The target is a retrotransposon protein from Striga.

Target sequence: MRIEVKNGKSIRIWDKHWIPDFVGQEVQLLPGVERGIHWVSDLLQGDGRGWDEDKVRATFTTEFCNSVLSIKSLKPDQEDFWIWSLDRKGSLKPIDIVIKLKG

Starting nanobody (VHH), numbered sequentially along the chain: EVQLVESGGGLVQPGGSLRLSCAASGGTISTSFMGWFRQAPGKEREFVAAIRVSRGSTAYADSVKGRFTISADNSKNTAYLQMNSLKPEDTAVYYCAKADYDSDDDWGQGTLVTVSS

All structures and outcomes below reflect how a computational model saw the interface, and none was measured in the laboratory.

## Design 1: A99L

Binder A99, in CDR3, was replaced with leucine. It had no assignable contacts, because the starting design, the first reference, could not be placed reliably on the target. The predicted effect was negative. The placement remained uncertain, leaving no structural explanation, and the mutation was dropped.

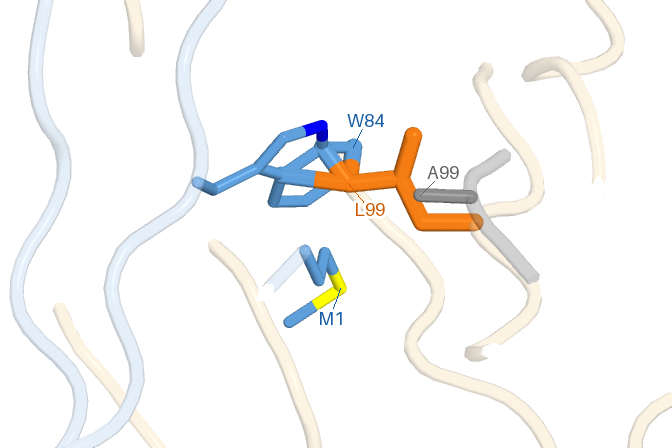
A99L beside target M1 and W84, with the old side chain in gray, the new one in orange and target residues in blue. Dashes in these pictures mark polar contacts in a single prediction; the text follows the consensus of the predictions, so the two can differ.

## Design 2: A99K

The same alanine, still without defined contacts, was changed to lysine. Predicted affinity increased, and this design became the reference. The binder now adopted a defined pose, with K99 lying against target M1 and W84. Lysine's long, flexible chain may cover these nonpolar groups while leaving its charged tip in water, which branched leucine could not do.

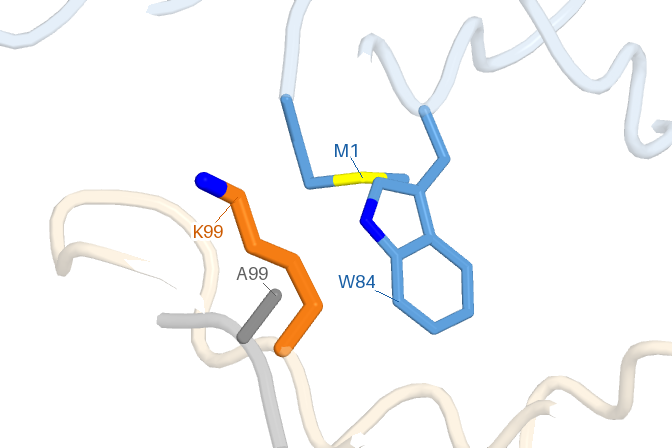
A99K with target M1 and W84.

## Design 3: D102S

Binder D102, in CDR3, formed a hydrogen bond with target H17 and was mutated to serine. The design was inferior by the score and was not kept. Its binding mode became uncertain, suggesting that a short, neutral hydroxyl was a poor substitute for the carboxylate beside the histidine.

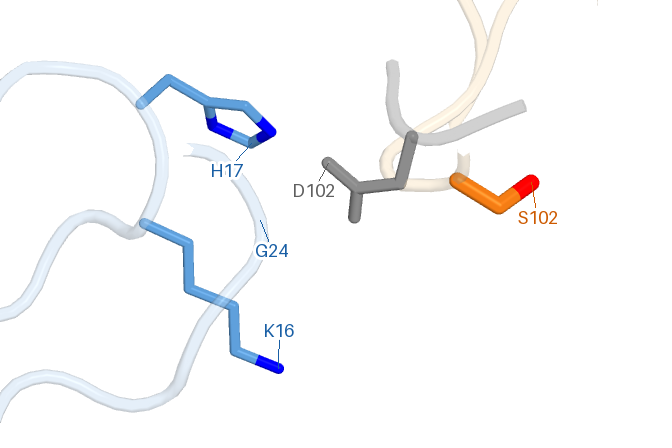
D102S with target K16, H17 and G24.

## Design 4: F33G

Glycine replaced binder F33, a CDR1 residue resting against target M1, W82, W84 and I99. Predicted affinity fell sharply, and the reference stood. The complex could no longer be modelled reliably, probably because removing the ring emptied the center of a hydrophobic cluster.

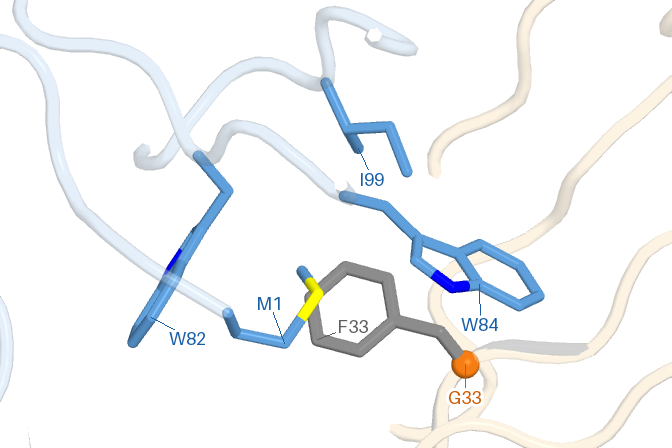
F33G laid onto the earlier design's pose, with target M1, W82, W84 and I99.

## Design 5: D105E

Binder D105, in CDR3, both hydrogen-bonded to and lay against target W84. Its mutation to glutamate was expected to enhance affinity and was carried forward. E105 kept both interactions and also reached target L86, although binder W107 lost its contact with that leucine. The extra methylene probably added nonpolar contact while keeping the carboxylate within reach of the indole NH.

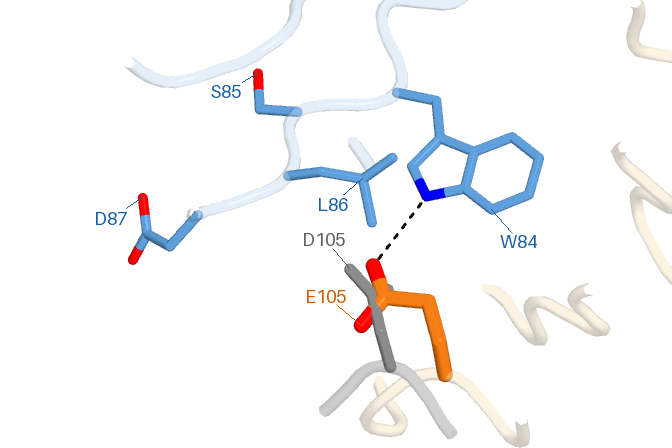
D105E with target W84, S85, L86 and D87.

## Design 6: F33L

Binder F33, which contacted target M1, W82, W84 and I99, was next changed to leucine. The predicted effect was strongly negative, so phenylalanine stayed. No dependable pose emerged. Hydrophobicity alone appeared insufficient here, and the cluster may need the breadth of a flat aromatic ring.

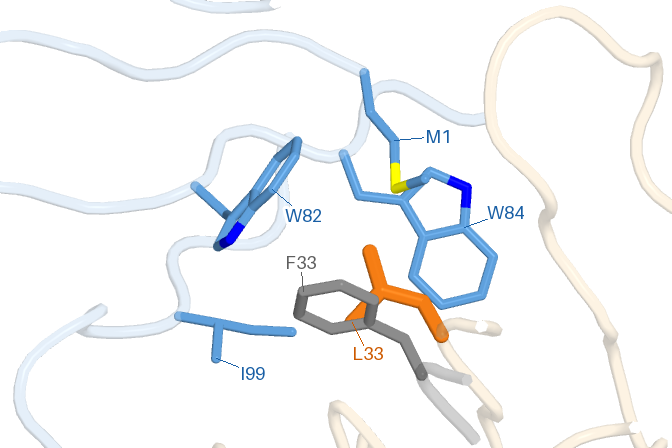
F33L with target M1, W82, W84 and I99.

## Design 7: M34Q

Binder M34, in CDR1, only grazed target W84 and was replaced with glutamine. Predicted affinity was essentially unchanged, and the reference was retained. Q34 was equally peripheral, consistent with a side chain that usually points into the nanobody's own core.

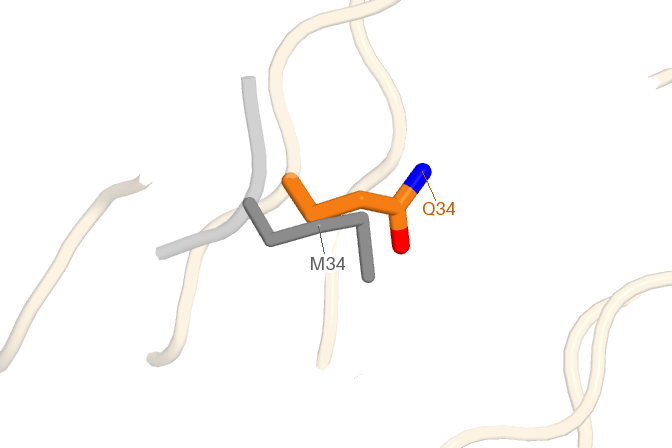
M34Q, with no target residue close enough to be drawn.

## Design 8: S57N and E105A

Two binder residues changed together. S57, in CDR2, had hydrogen-bonded to the backbone of target K100 and touched target K102, while E105 had engaged target W84 and L86. The pair was expected to reduce affinity and was discarded. N57 kept the backbone bond but lost the other contact. A105 lost its hydrogen bond and merely brushed target W84, while binder W107 returned to target L86. The missing glutamate was a plausible cause, but the two effects could not be separated.

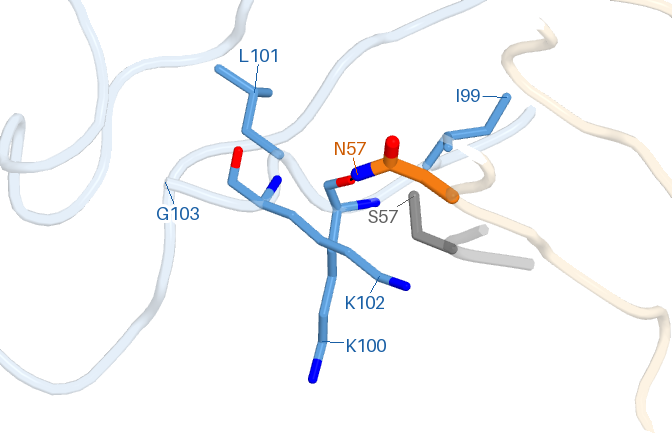
S57N with target I99, K100, L101, K102 and G103.

## Design 9: R52F and E105L

Binder R52, in CDR2, lay against target W82 and became phenylalanine. Binder E105, with its hydrogen bond to target W84 and contact with target L86, became leucine. This design was far inferior by the score, and neither mutation was kept. The binder had no well-defined position. Leucine could not supply the hydrogen bond, and a rigid ring at binder position 52 may have fitted poorly, so either change could have been responsible.

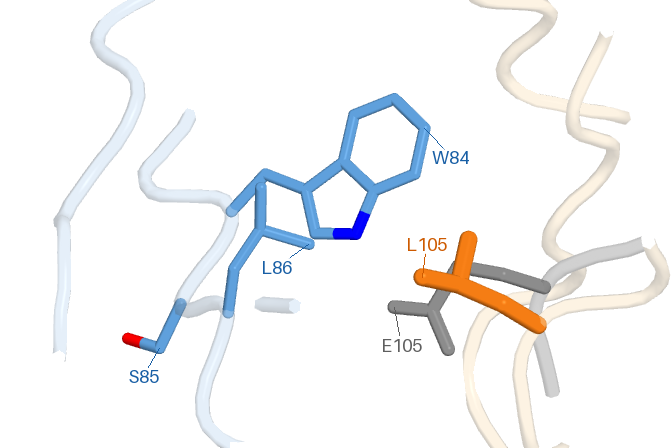
E105L with target W84, S85 and L86.

## Design 10: Y101P

Proline replaced binder Y101, a CDR3 residue that contacted target M1, H17 and W82 and shared a main-chain hydrogen bond with that methionine. The predicted effect was positive, making this the new reference. P101 preserved all these interactions, so the contacts did not explain the gain. Proline may have stiffened the loop in its bound shape while its carbonyl accepted the hydrogen bond.

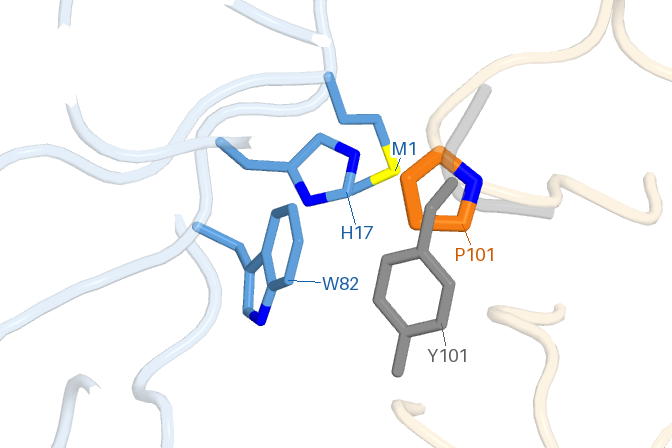
Y101P with target M1, H17 and W82.

## Design 11: R52L and G56I

Both mutations lay in the binder's CDR2. R52 had touched target W82 and hydrogen-bonded to the backbone of target L101, whereas G56 had no persistent contact. Predicted affinity increased, and both were carried forward. L52 made only glancing contact with target W82, I99, K100 and L101, as did I56 with target G103. These contacts did not account for the gain, and neither mutation could be credited alone. Removing a positive charge near the target's lysine-rich end may have helped.

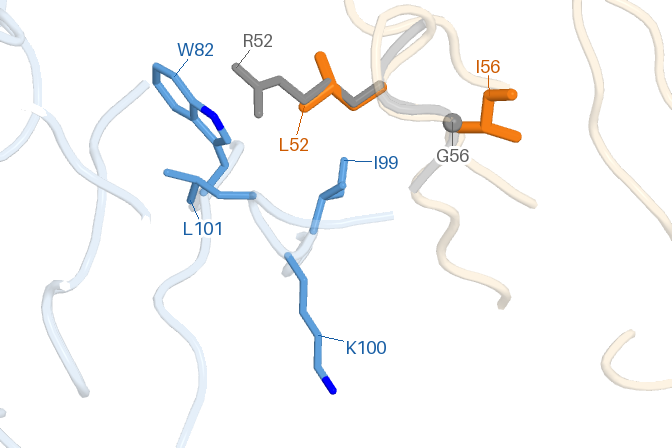
R52L and G56I with target W82, I99, K100 and L101.

## Design 12: G35Y and K99G

Binder G35, in CDR1 at the fringe of target W84, became tyrosine, and binder K99, which covered target M1 and W84, became glycine. The combination was expected to reduce affinity greatly and was rejected. The model no longer settled on a pose. Tyrosine may have crowded the tryptophan, and glycine removed the side chain that had first given a defined complex, but their shares of the loss were unknown.

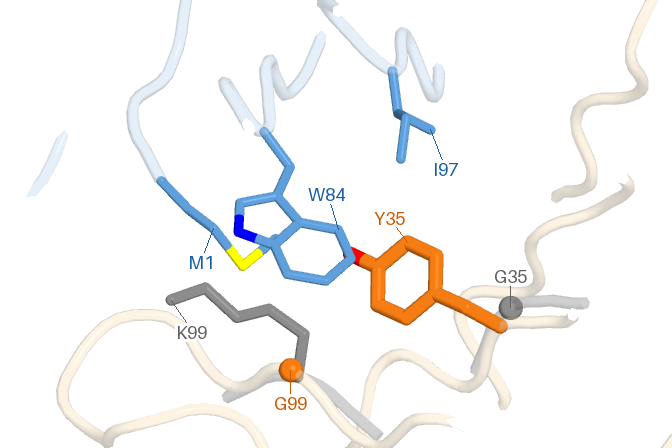
G35Y and K99G with target M1, W84 and I97.

## Design 13: R55Y

Binder R55, in CDR2, lightly touched target L101 and G103 and was mutated to tyrosine. The predicted effect was negative, and arginine was retained. Y55 made the same faint contacts, and binder A50 gained one with target I99. Nothing in these contacts explained the decline.

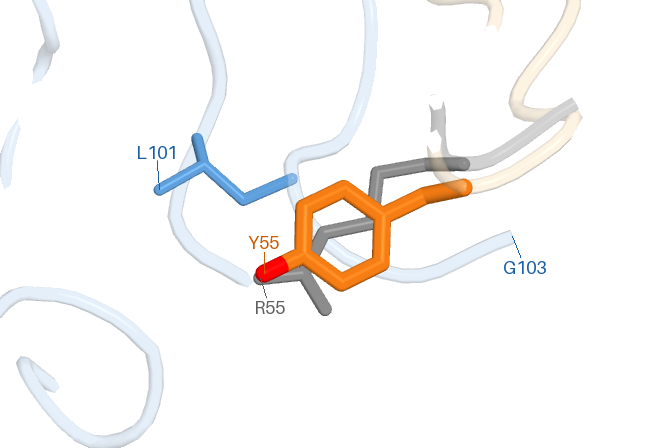
R55Y with target L101 and G103.

## Design 14: A97M

Methionine replaced binder A97, which sat against target W84 at the base of CDR3. Predicted affinity decreased, leaving the reference in place. M97 only skimmed the tryptophan. Binder F37 and A50 also lost contact with it, and binder F47 with target I95, although binder A50 gained target I99. The larger side chain probably pushed closely fitted surfaces out of register.

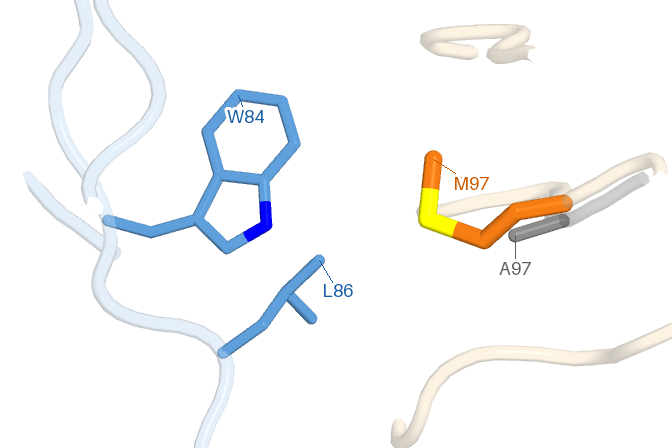
A97M with target W84 and L86.

## Design 15: S57T

Binder S57, hydrogen-bonded to the backbone of target K100, was changed to threonine. The predicted effect was neutral, and serine was kept. T57 preserved the bond and added contacts with target K100, K102 and G103. These brought no clear benefit, perhaps because the end of the target chain is mobile and exposed.

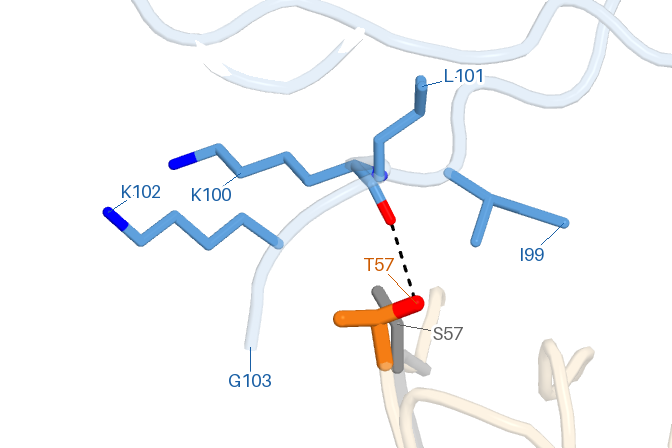
S57T with target I99, K100, L101, K102 and G103.

## Design 16: A59P

Binder A59, in CDR2, lay loosely beside target I97, V98 and I99 and was replaced with proline. The design was inferior by the score and was set aside. P59 fitted more closely against target I99, but binder A50 lost contact with target W84. Proline may have distorted the binder's strand, trading a central contact for a peripheral one.

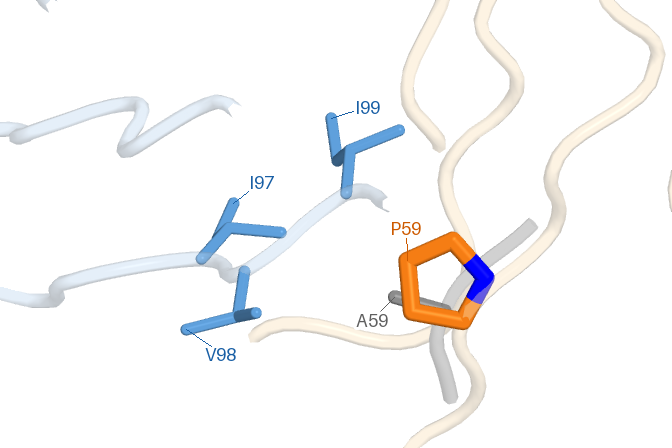
A59P with target I97, V98 and I99.

## Design 17: F33Q

Glutamine was substituted for binder F33, amid target M1, W82, W84 and I99. A large decrease in affinity was predicted, and the mutation was not adopted. As with glycine and leucine, the placement became unreliable. A polar amide was presumably ill suited to this nonpolar site, and all three replacements lacked the aromatic ring.

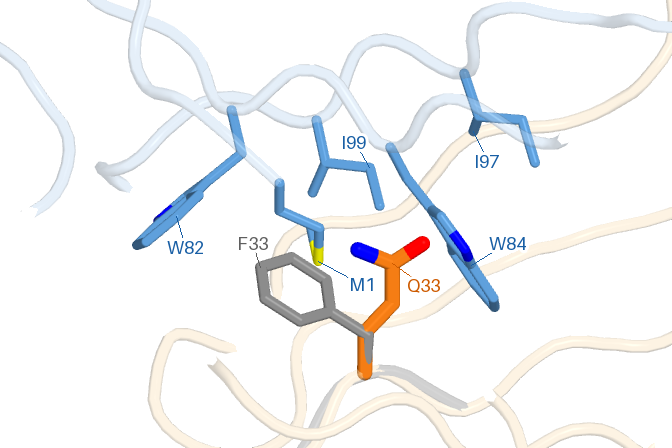
F33Q laid onto the earlier design's pose, with target M1, W82, W84, I97 and I99.

## Design 18: P101I

Binder P101, which touched target H17 and W82 and formed a main-chain hydrogen bond with target M1, was mutated to isoleucine. This was expected to reduce affinity, so proline remained. I101 contacted all three residues but lacked the hydrogen bond. Since tyrosine had kept that bond and still trailed proline, backbone shape probably mattered more here than side-chain bulk.

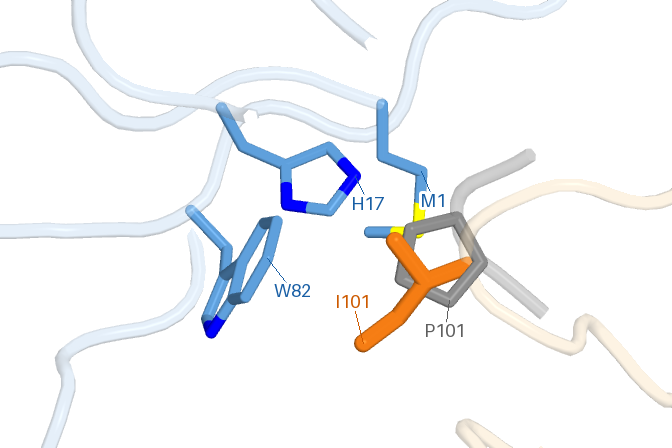
P101I with target M1, H17 and W82.

## The final design

The best design overall was design 11, carrying R52L, G56I, A99K, Y101P and D105E. It was far superior to the start by the score, and its interface was predicted with confidence.

Final sequence: EVQLVESGGGLVQPGGSLRLSCAASGGTISTSFMGWFRQAPGKEREFVAAILVSRISTAYADSVKGRFTISADNSKNTAYLQMNSLKPEDTAVYYCAKKDPDSDEDWGQGTLVTVSS

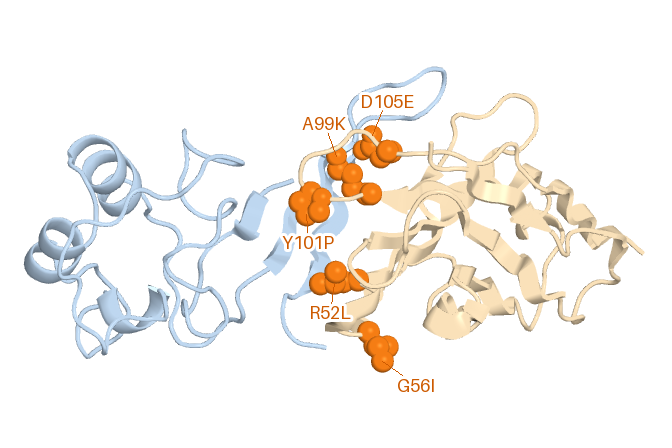
The whole final complex, with the target in pale blue, the binder in pale orange and side chains that differ from the start as orange spheres.

## What the predictions favored

The modelled interface centered on target W84, together with target M1, W82 and I99. The predictions favored phenylalanine at binder position 33 to span this patch, the long chain of lysine at 99, and a small residue at 97. In the binder's CDR3, they also favored proline at 101, aspartate at 102 to bond with target H17, and glutamate at 105 to bond with target W84 and reach target L86. In its CDR2, serine or threonine at 57 suited the backbone of target K100, and L52 and I56 were favored as a pair.

The binder's framework supplied further contacts that no mutation tested directly. Its F37 met target W84, L86 and I97, its F47 met target I95 and I97, and its R45 and W107 met target L92. Binder Q39 and the backbone of binder R45 hydrogen-bonded to target S91, and binder E44 formed a salt bridge with target R88.

The predictions disfavored replacing the ring at binder position 33 above all. They also weighed against leucine at binder position 99, bulk at 97, proline at 59, tyrosine at 55 and isoleucine at 101, and against every design that removed the carboxylate at 102 or 105. Added contacts at the rim did not reliably raise predicted affinity, so the fit around target W84 was the feature to preserve.